The site on this target, a thioesterase superfamily protein from Solidesulfovibrio, poses a mixed chemical problem. A β-strand offers backbone groups for hydrogen bonding, while acidic, basic and nonpolar side chains crowd around it. A binder has to fit that backbone and negotiate those charges at once.

The target sequence is: MDMQWFVERDALAAHLGIRLLDAEPGYAKAAMDLTDNLKNGAGIAHGGAIFSLADLALAVASNSYGKLCLAVSATISYIKPGIGKTLYAEAREVSCGNKMATYAITITNDADEAIAAFQGTVYRKNTPYTKETA

The starting design, an 84-residue minibinder, is: NAERILKRALRRLQAASEEFERVRAESPPNSPEVIAAWDRLRAAARIAREAARKVSPEALSVFINIDPDTGDRTVTLEINYPLD

The predicted pose of the binder on its target:
């Protein structure tokens, strides 16, 4: 069972047009086309949209073990203006203990330029979280 | 060049996926053979994703899943790049 169901049930991800490209336990890659409604007053990607893309990748990567995971902290550093056709977020597992897991997410554009760096930590509940139980 | 590296990585990923499906069909879940083929598939996917980033970021779509109750492992692979 792939994690597409997880993204399909995320109303904010749907509203922003976030698409899931890859997923495996502890890893995720998502894409978001940079349409005009996602730009700020300066005409570059809104910082909140970039955060939301990274947050979706965090959620997929952490929940991909079948346990409900809830974010307890997240930090983003905006490196370059969000310019391009599409932004990509890749979440990689830094650590995964019994109760806490930490992920590093990189955000790049379609030219592979670094747009942002994000780190998030989740609390892992014993509650099963799969397509059947959610 | 970067395109040739990507094509090679995608061919290896496709072959690893096919080998995994064959081993999975022939062996019990969680057997050493299934786990080894699974690890090779994940390694091939990682290499292909890295090669794709600079050439065609959406050249592949890979879902590698494990059932948390049974340990059953599955893969869904789509390649969106010409392999000629």

All structures and binding effects described here are predicted by computation, not measured.

At the start, the binder's first strand runs beside the target's Leu21 to Ala23. Arginines on the binder's second helix face the target's Asp22 and Glu24, and the connecting loop lies over the target's Tyr88. Each trial edits the binder and is compared with the parent sequence, the best design up to that point.

The first trial puts aspartate in place of Glu58 and methionine in place of Phe63, and ranks far worse. In the loop, Asp58 keeps the salt bridge to the target's Arg19 and the hydrogen bond to Tyr88, but no longer reaches Leu21. On the strand, Met63 loses the target's Gln4, and the binder's Pro57 also drops its backbone hydrogen bond to the target's Lys29. Reduced surface coverage may be the cost.

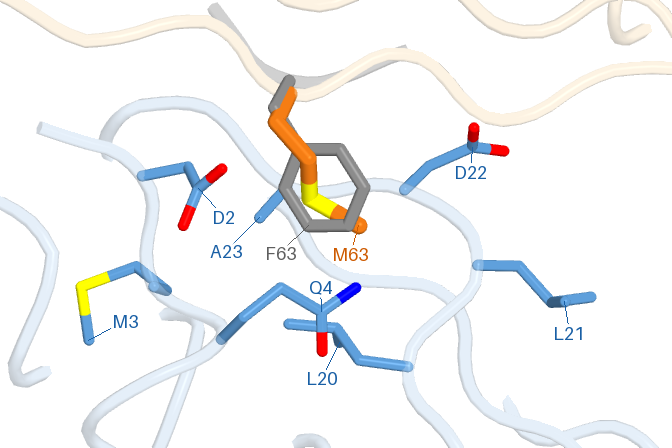
Methionine in place of Phe63 near the target's Asp2, Gln4 and Leu20 to Ala23, with the old side chain gray, the new one orange and target residues blue. In every panel, a dashed line is a polar contact in that particular model; the text follows the consensus of the predictions, so the two can differ.

With lysine in place of Arg42 and aspartate in place of Glu58, the design is a far poorer predicted binder. No reliable bound arrangement emerges. Both edits preserve charge but shorten side chains that form salt bridges, to the target's Glu24 and Arg19 respectively, so charge alone seems insufficient.

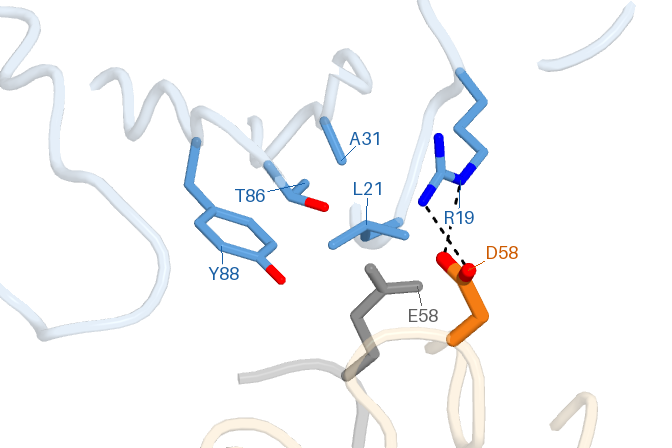
Aspartate in place of Glu58, beside the target's Arg19, Leu21 and Tyr88.

Phenylalanine in place of Arg53, with glutamate in place of Asn65, is expected to reduce affinity greatly. The loop's new ring touches the target's Tyr88 and Asp112 but cannot replace the salt bridge to Glu90. On the strand, Glu65 gives up a hydrogen bond to the backbone of the target's Met1 and brings negative charge near Asp2. Either change could hurt.

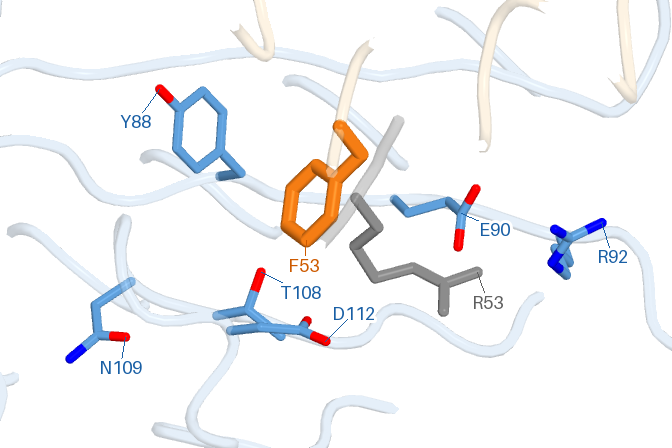
Phenylalanine in place of Arg53, among the target's Tyr88, Glu90, Arg92 and Asp112.

The next trial puts leucine in place of Arg49 and arginine in place of Glu58, and is predicted to be very harmful. The complex cannot be modelled with confidence. Leucine cannot reproduce Arg49's salt bridges to the target's Asp22 and Glu24, and Arg58 would confront the target's Arg19 with like charge.

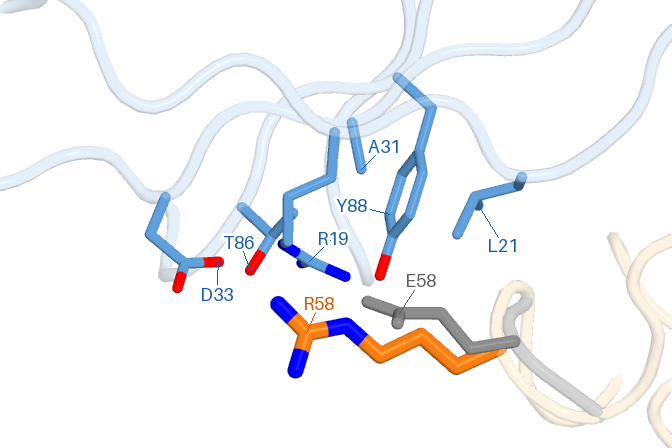
Arginine in place of Glu58, laid onto the parent's pose near the target's Arg19, Asp33 and Tyr88.

Serine in place of Ala52, aspartate in place of Glu58 and phenylalanine in place of Ile64 together rank worse. Position 52 has no persistent target contact either way, and Phe64 keeps the backbone pairing with the target's Ala23. Asp58 holds the target's Arg19 but loses Leu21 and the hydrogen bond to Tyr88. The binder's Arg49 also releases the target's Glu24, so polar links thin out in two places.

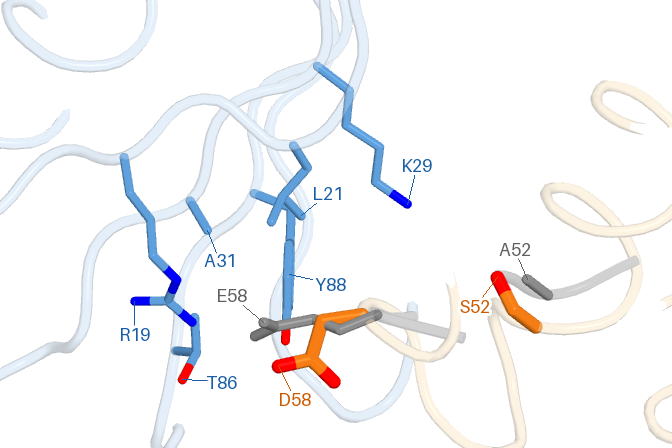
Aspartate in place of Glu58 and serine in place of Ala52, with the target's Arg19, Leu21, Lys29 and Tyr88.

Tyrosine in place of Arg49, isoleucine in place of Phe63 and leucine in place of Ile64 give a much poorer predicted binder. Its placement on the target is uncertain. Plausible causes are the missing charge at 49 and the loss of Phe63's broad ring, which spans the target's Asp2, Gln4 and Leu20 to Ala23.

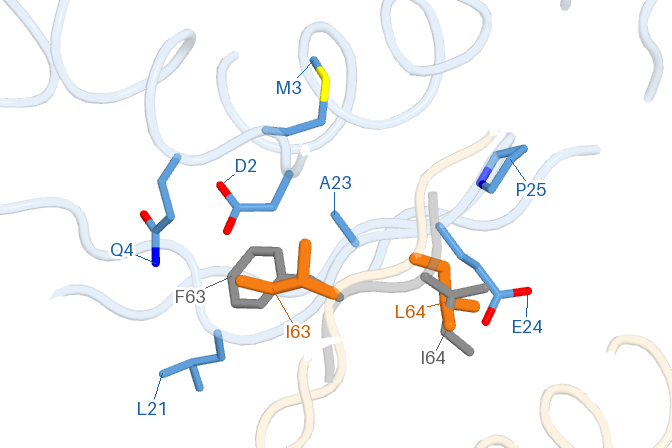
Isoleucine in place of Phe63 and leucine in place of Ile64, laid onto the parent's pose near the target's Gln4, Leu21, Ala23 and Glu24.

Isoleucine in place of Pro29, with leucine in place of Ile64, ranks better. Loop position 29 makes no lasting target contact before or after. Leu64, like isoleucine, pairs its backbone with the target's Ala23 and rests against Glu24. The contacts do not explain the gain. Both edits enter the parent sequence.

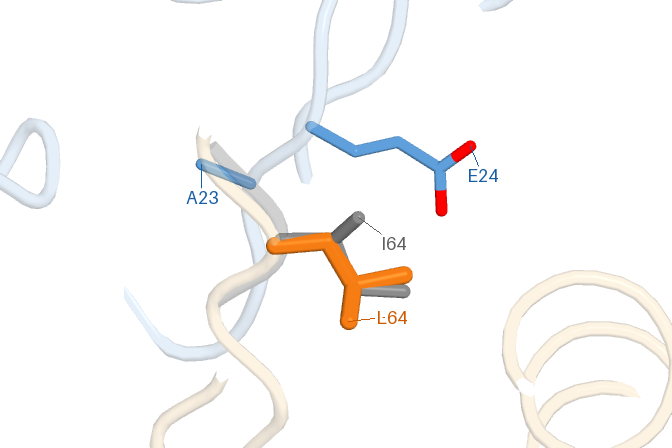
Leucine in place of Ile64, beside the target's Ala23 and Glu24.

Phenylalanine in place of Leu60 and leucine in place of Val62 are together expected to enhance affinity. Phe60 grazes the target's Leu21 as well as Asp22. Leu62 retains the backbone hydrogen bonds to the target's Leu21 and Ala23, although it and the binder's Phe63 each lose a contact with Asp22. The larger nonpolar side chains may settle the strand better, but the contacts show no clear cause. Both are carried forward.

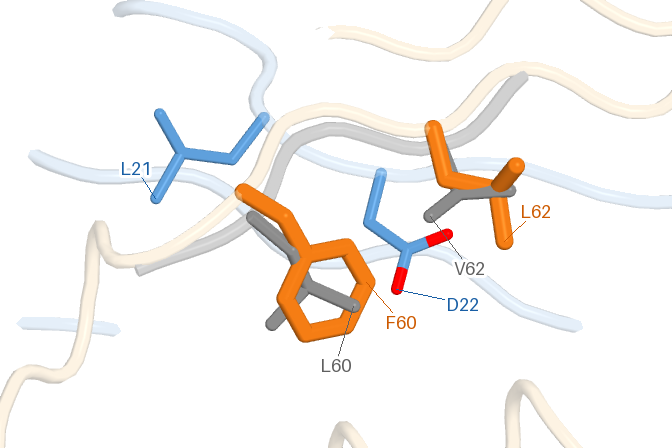
Leucine in place of Val62 and phenylalanine in place of Leu60, near the target's Leu21 and Asp22.

A trial with glutamate in place of Arg42 and tryptophan in place of Thr74 ranks far worse. The helix's salt bridge to the target's Glu24 becomes a meeting of two acids, a likely penalty. Trp74, on the second strand, makes fuller contact with the target's Met1, but the binder's Asn65 loses its hydrogen bond there. The parent sequence stands.

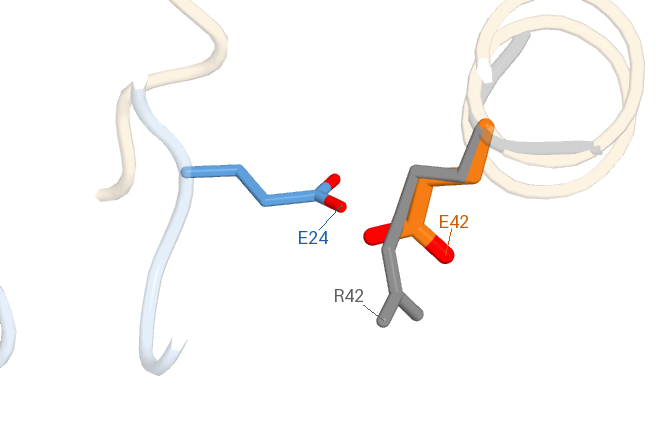
Glutamate in place of Arg42, with the target's Glu24.

Serine in place of Pro57, with phenylalanine in place of Leu64, is predicted to be strongly harmful. Both positions keep their contacts, 57 with the target's Lys29 and Tyr88, and 64 with Ala23 and Glu24. The binder's Ser61 loses its hydrogen bond to the target's Leu21 backbone. These small shifts hardly explain the drop, though removing proline may loosen the loop.

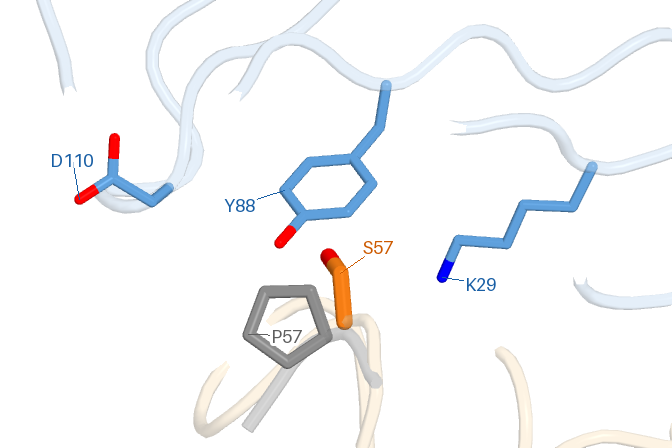
Serine in place of Pro57, near the target's Lys29, Tyr88 and Asp110.

With aspartate in place of Arg53 and methionine in place of Glu58, the design is a far poorer predicted binder. Asp53 finds a salt bridge to the target's Lys29 but now sits near the like-charged Glu90. Met58 still lies against the target's Leu21 and Tyr88, without glutamate's salt bridge or hydrogen bond. The binder's Pro57 and Ser61 lose hydrogen bonds too. One new ion pair apparently cannot cover these losses.

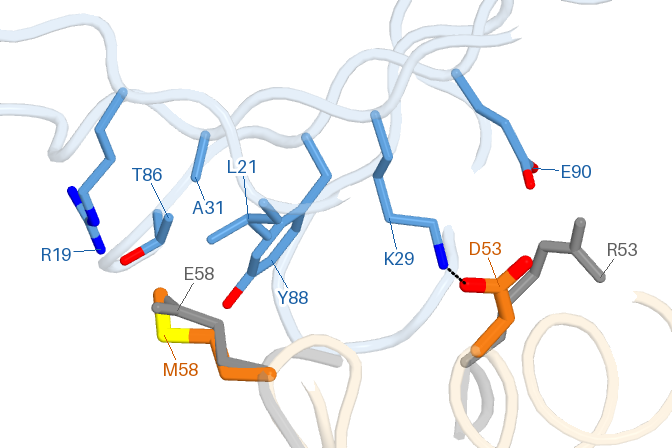
Methionine in place of Glu58 and aspartate in place of Arg53, with the target's Arg19, Lys29, Tyr88 and Glu90.

Leucine in place of Ser61 and proline in place of Leu64 rank much worse, and no dependable complex results. Leucine lacks the hydroxyl with which serine can bond to the target's Leu21 backbone. Proline has no amide hydrogen and fits β-strands poorly, so it probably disrupts pairing with the target's Ala23.

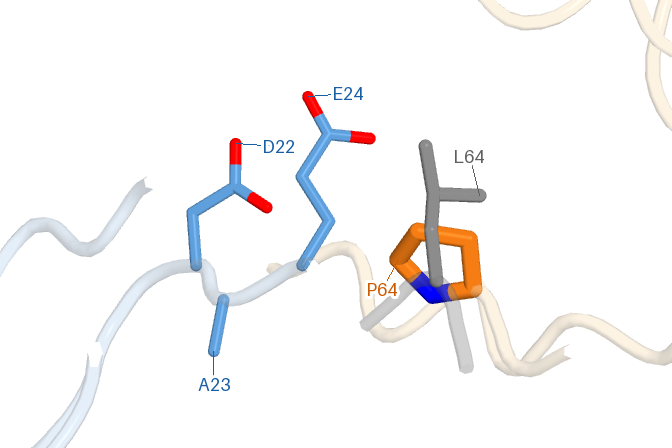
Proline in place of Leu64, beside the target's Asp22, Ala23 and Glu24.

Methionine in place of Arg49, with phenylalanine in place of Leu64, is expected to reduce affinity sharply. The binding mode is again unresolved. Methionine has much of arginine's length but no charge for the target's Asp22 and Glu24. Since earlier Phe64 variants still dock, suspicion falls mainly on position 49.

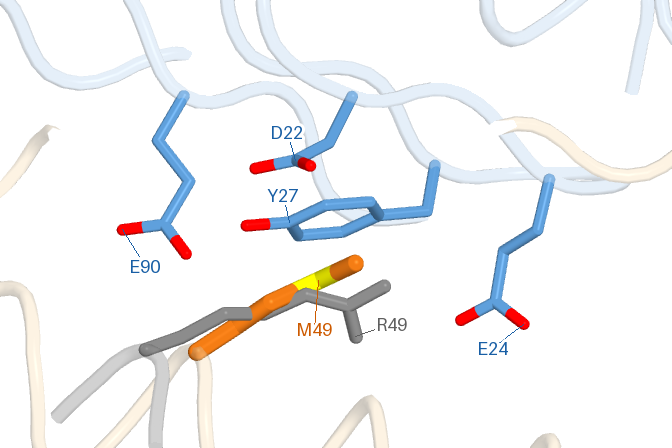
Methionine in place of Arg49, near the target's Asp22, Glu24 and Tyr27.

Leucine in place of Ala52, arginine in place of Lys54 and threonine in place of Ser61 make a better predicted binder. Leu52 brushes the target's Lys29. Arg54 keeps the salt bridge that lysine makes with the target's Asp112 in the parent and also nestles against that residue. Thr61 trades a hydrogen bond for close contact with the target's Leu21, and the binder's Glu50 gains a salt bridge to the target's Arg92. The benefit may be shared, and all three edits join the parent sequence.

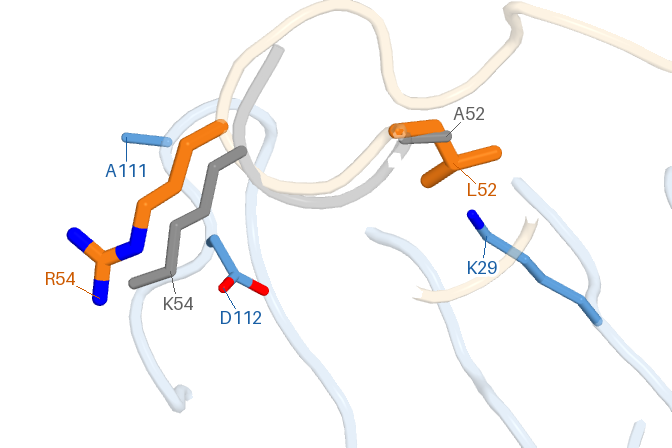
Arginine in place of Lys54 and leucine in place of Ala52, with the target's Lys29, Ala111 and Asp112.

Asparagine in place of Leu52, phenylalanine in place of Leu62 and aspartate in place of Asn65 rank worse. Asn52 still skims the target's Lys29, Phe62 keeps the strand pairing and adds contact with Asp22, and Asp65 holds on to Met1. The binder's Glu50, however, loses the target's Arg92, which may contribute.

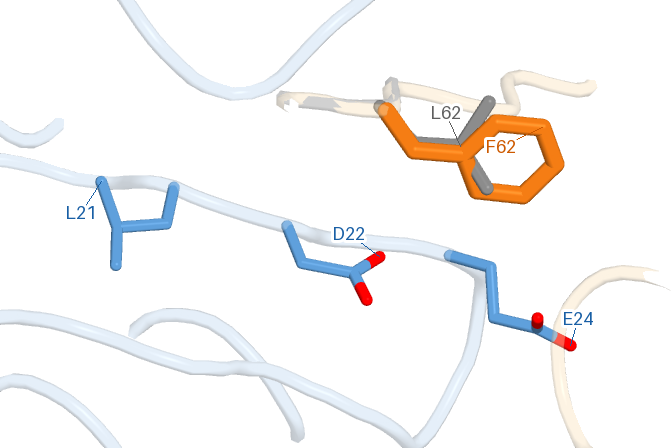
Phenylalanine in place of Leu62, near the target's Leu21, Asp22 and Glu24.

Tyrosine in place of Trp38, with aspartate in place of Glu58, is predicted to be very harmful. Neither ring at helix position 38 holds a target contact. Asp58 makes only glancing contact with the target's Arg19, Leu21 and Tyr88, all of which glutamate engages. Shorter reach is a likely cause, although an effect of Tyr38 on the binder's fold cannot be excluded.

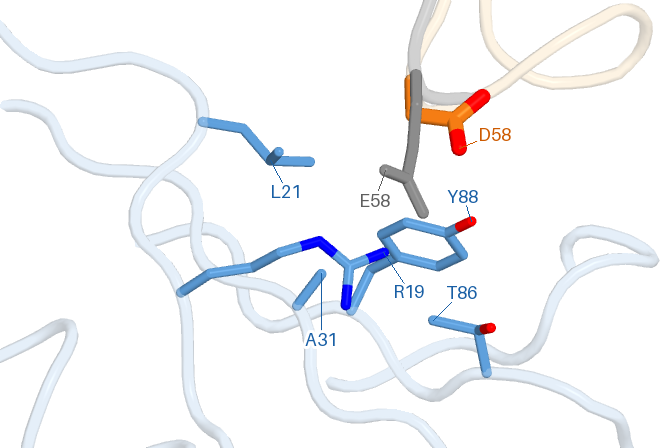
Aspartate in place of Glu58, with the target's Arg19, Leu21 and Tyr88.

Lysine in place of Arg54 and valine in place of Pro57 rank far worse. Lys54 lets go of the target's Asp112, as does the binder's Arg53, and Val57 keeps none of proline's contacts with the target's Lys29, Tyr88 and Asp110. Since earlier parents hold Asp112 with Lys54, a loop reshaped by losing proline is a reasonable inference.

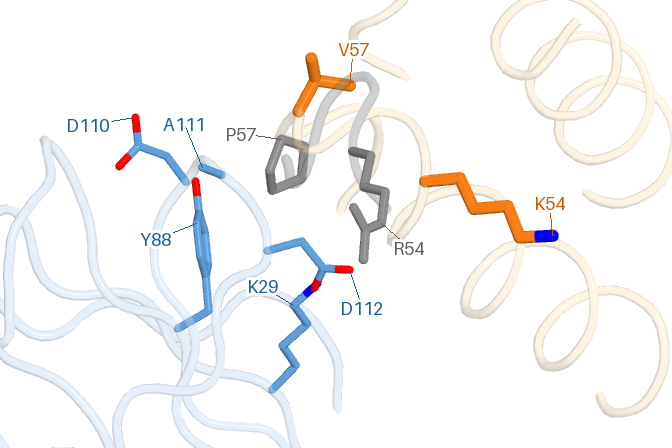
Valine in place of Pro57 and lysine in place of Arg54, near the target's Lys29, Tyr88, Asp110 and Asp112.

The best design overall carries Ile29, Leu52, Arg54, Phe60, Thr61, Leu62 and Leu64. It is a far better predicted binder than the start, and its interface is modelled with confidence.

Its sequence is: NAERILKRALRRLQAASEEFERVRAESPINSPEVIAAWDRLRAAARIAREALRRVSPEAFTLFLNIDPDTGDRTVTLEINYPLD

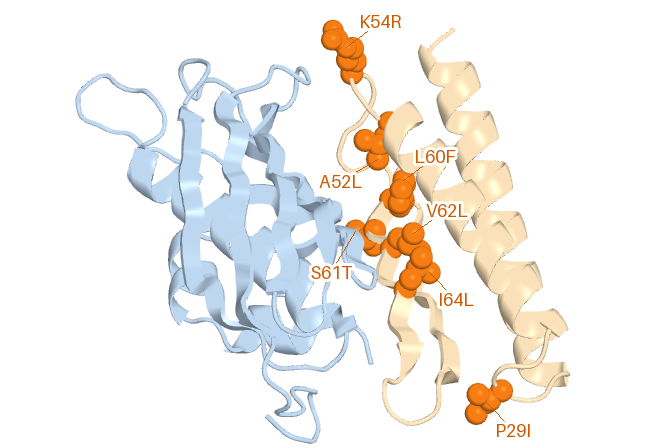
The final complex, with the target pale blue, the binder pale orange and side chains that differ from the start as orange spheres.

Because every trial combines edits, the lessons rest on patterns. The predictions favor a binder strand that pairs with the target's Leu21 and Ala23 backbone through leucines at 62 and 64. Alongside them belong a small side chain such as threonine at 61, a broad aromatic ring at 63, and asparagine at 65 for the target's Met1.

On the helix and loop, they favor long charged side chains: Arg42 and Arg49 for the target's Glu24 and Asp22, Arg53 and Arg54 for its Glu90 and Asp112, and Glu50 for its Arg92. Pro57 and Glu58 cover the target's Tyr88, with the glutamate long enough to engage Arg19 and Leu21 too.

The predictions argue against neutral residues at 49, acids at 42 or 53, replacing Pro57, shortening or neutralizing Glu58 or reversing its charge, and proline or phenylalanine at 64.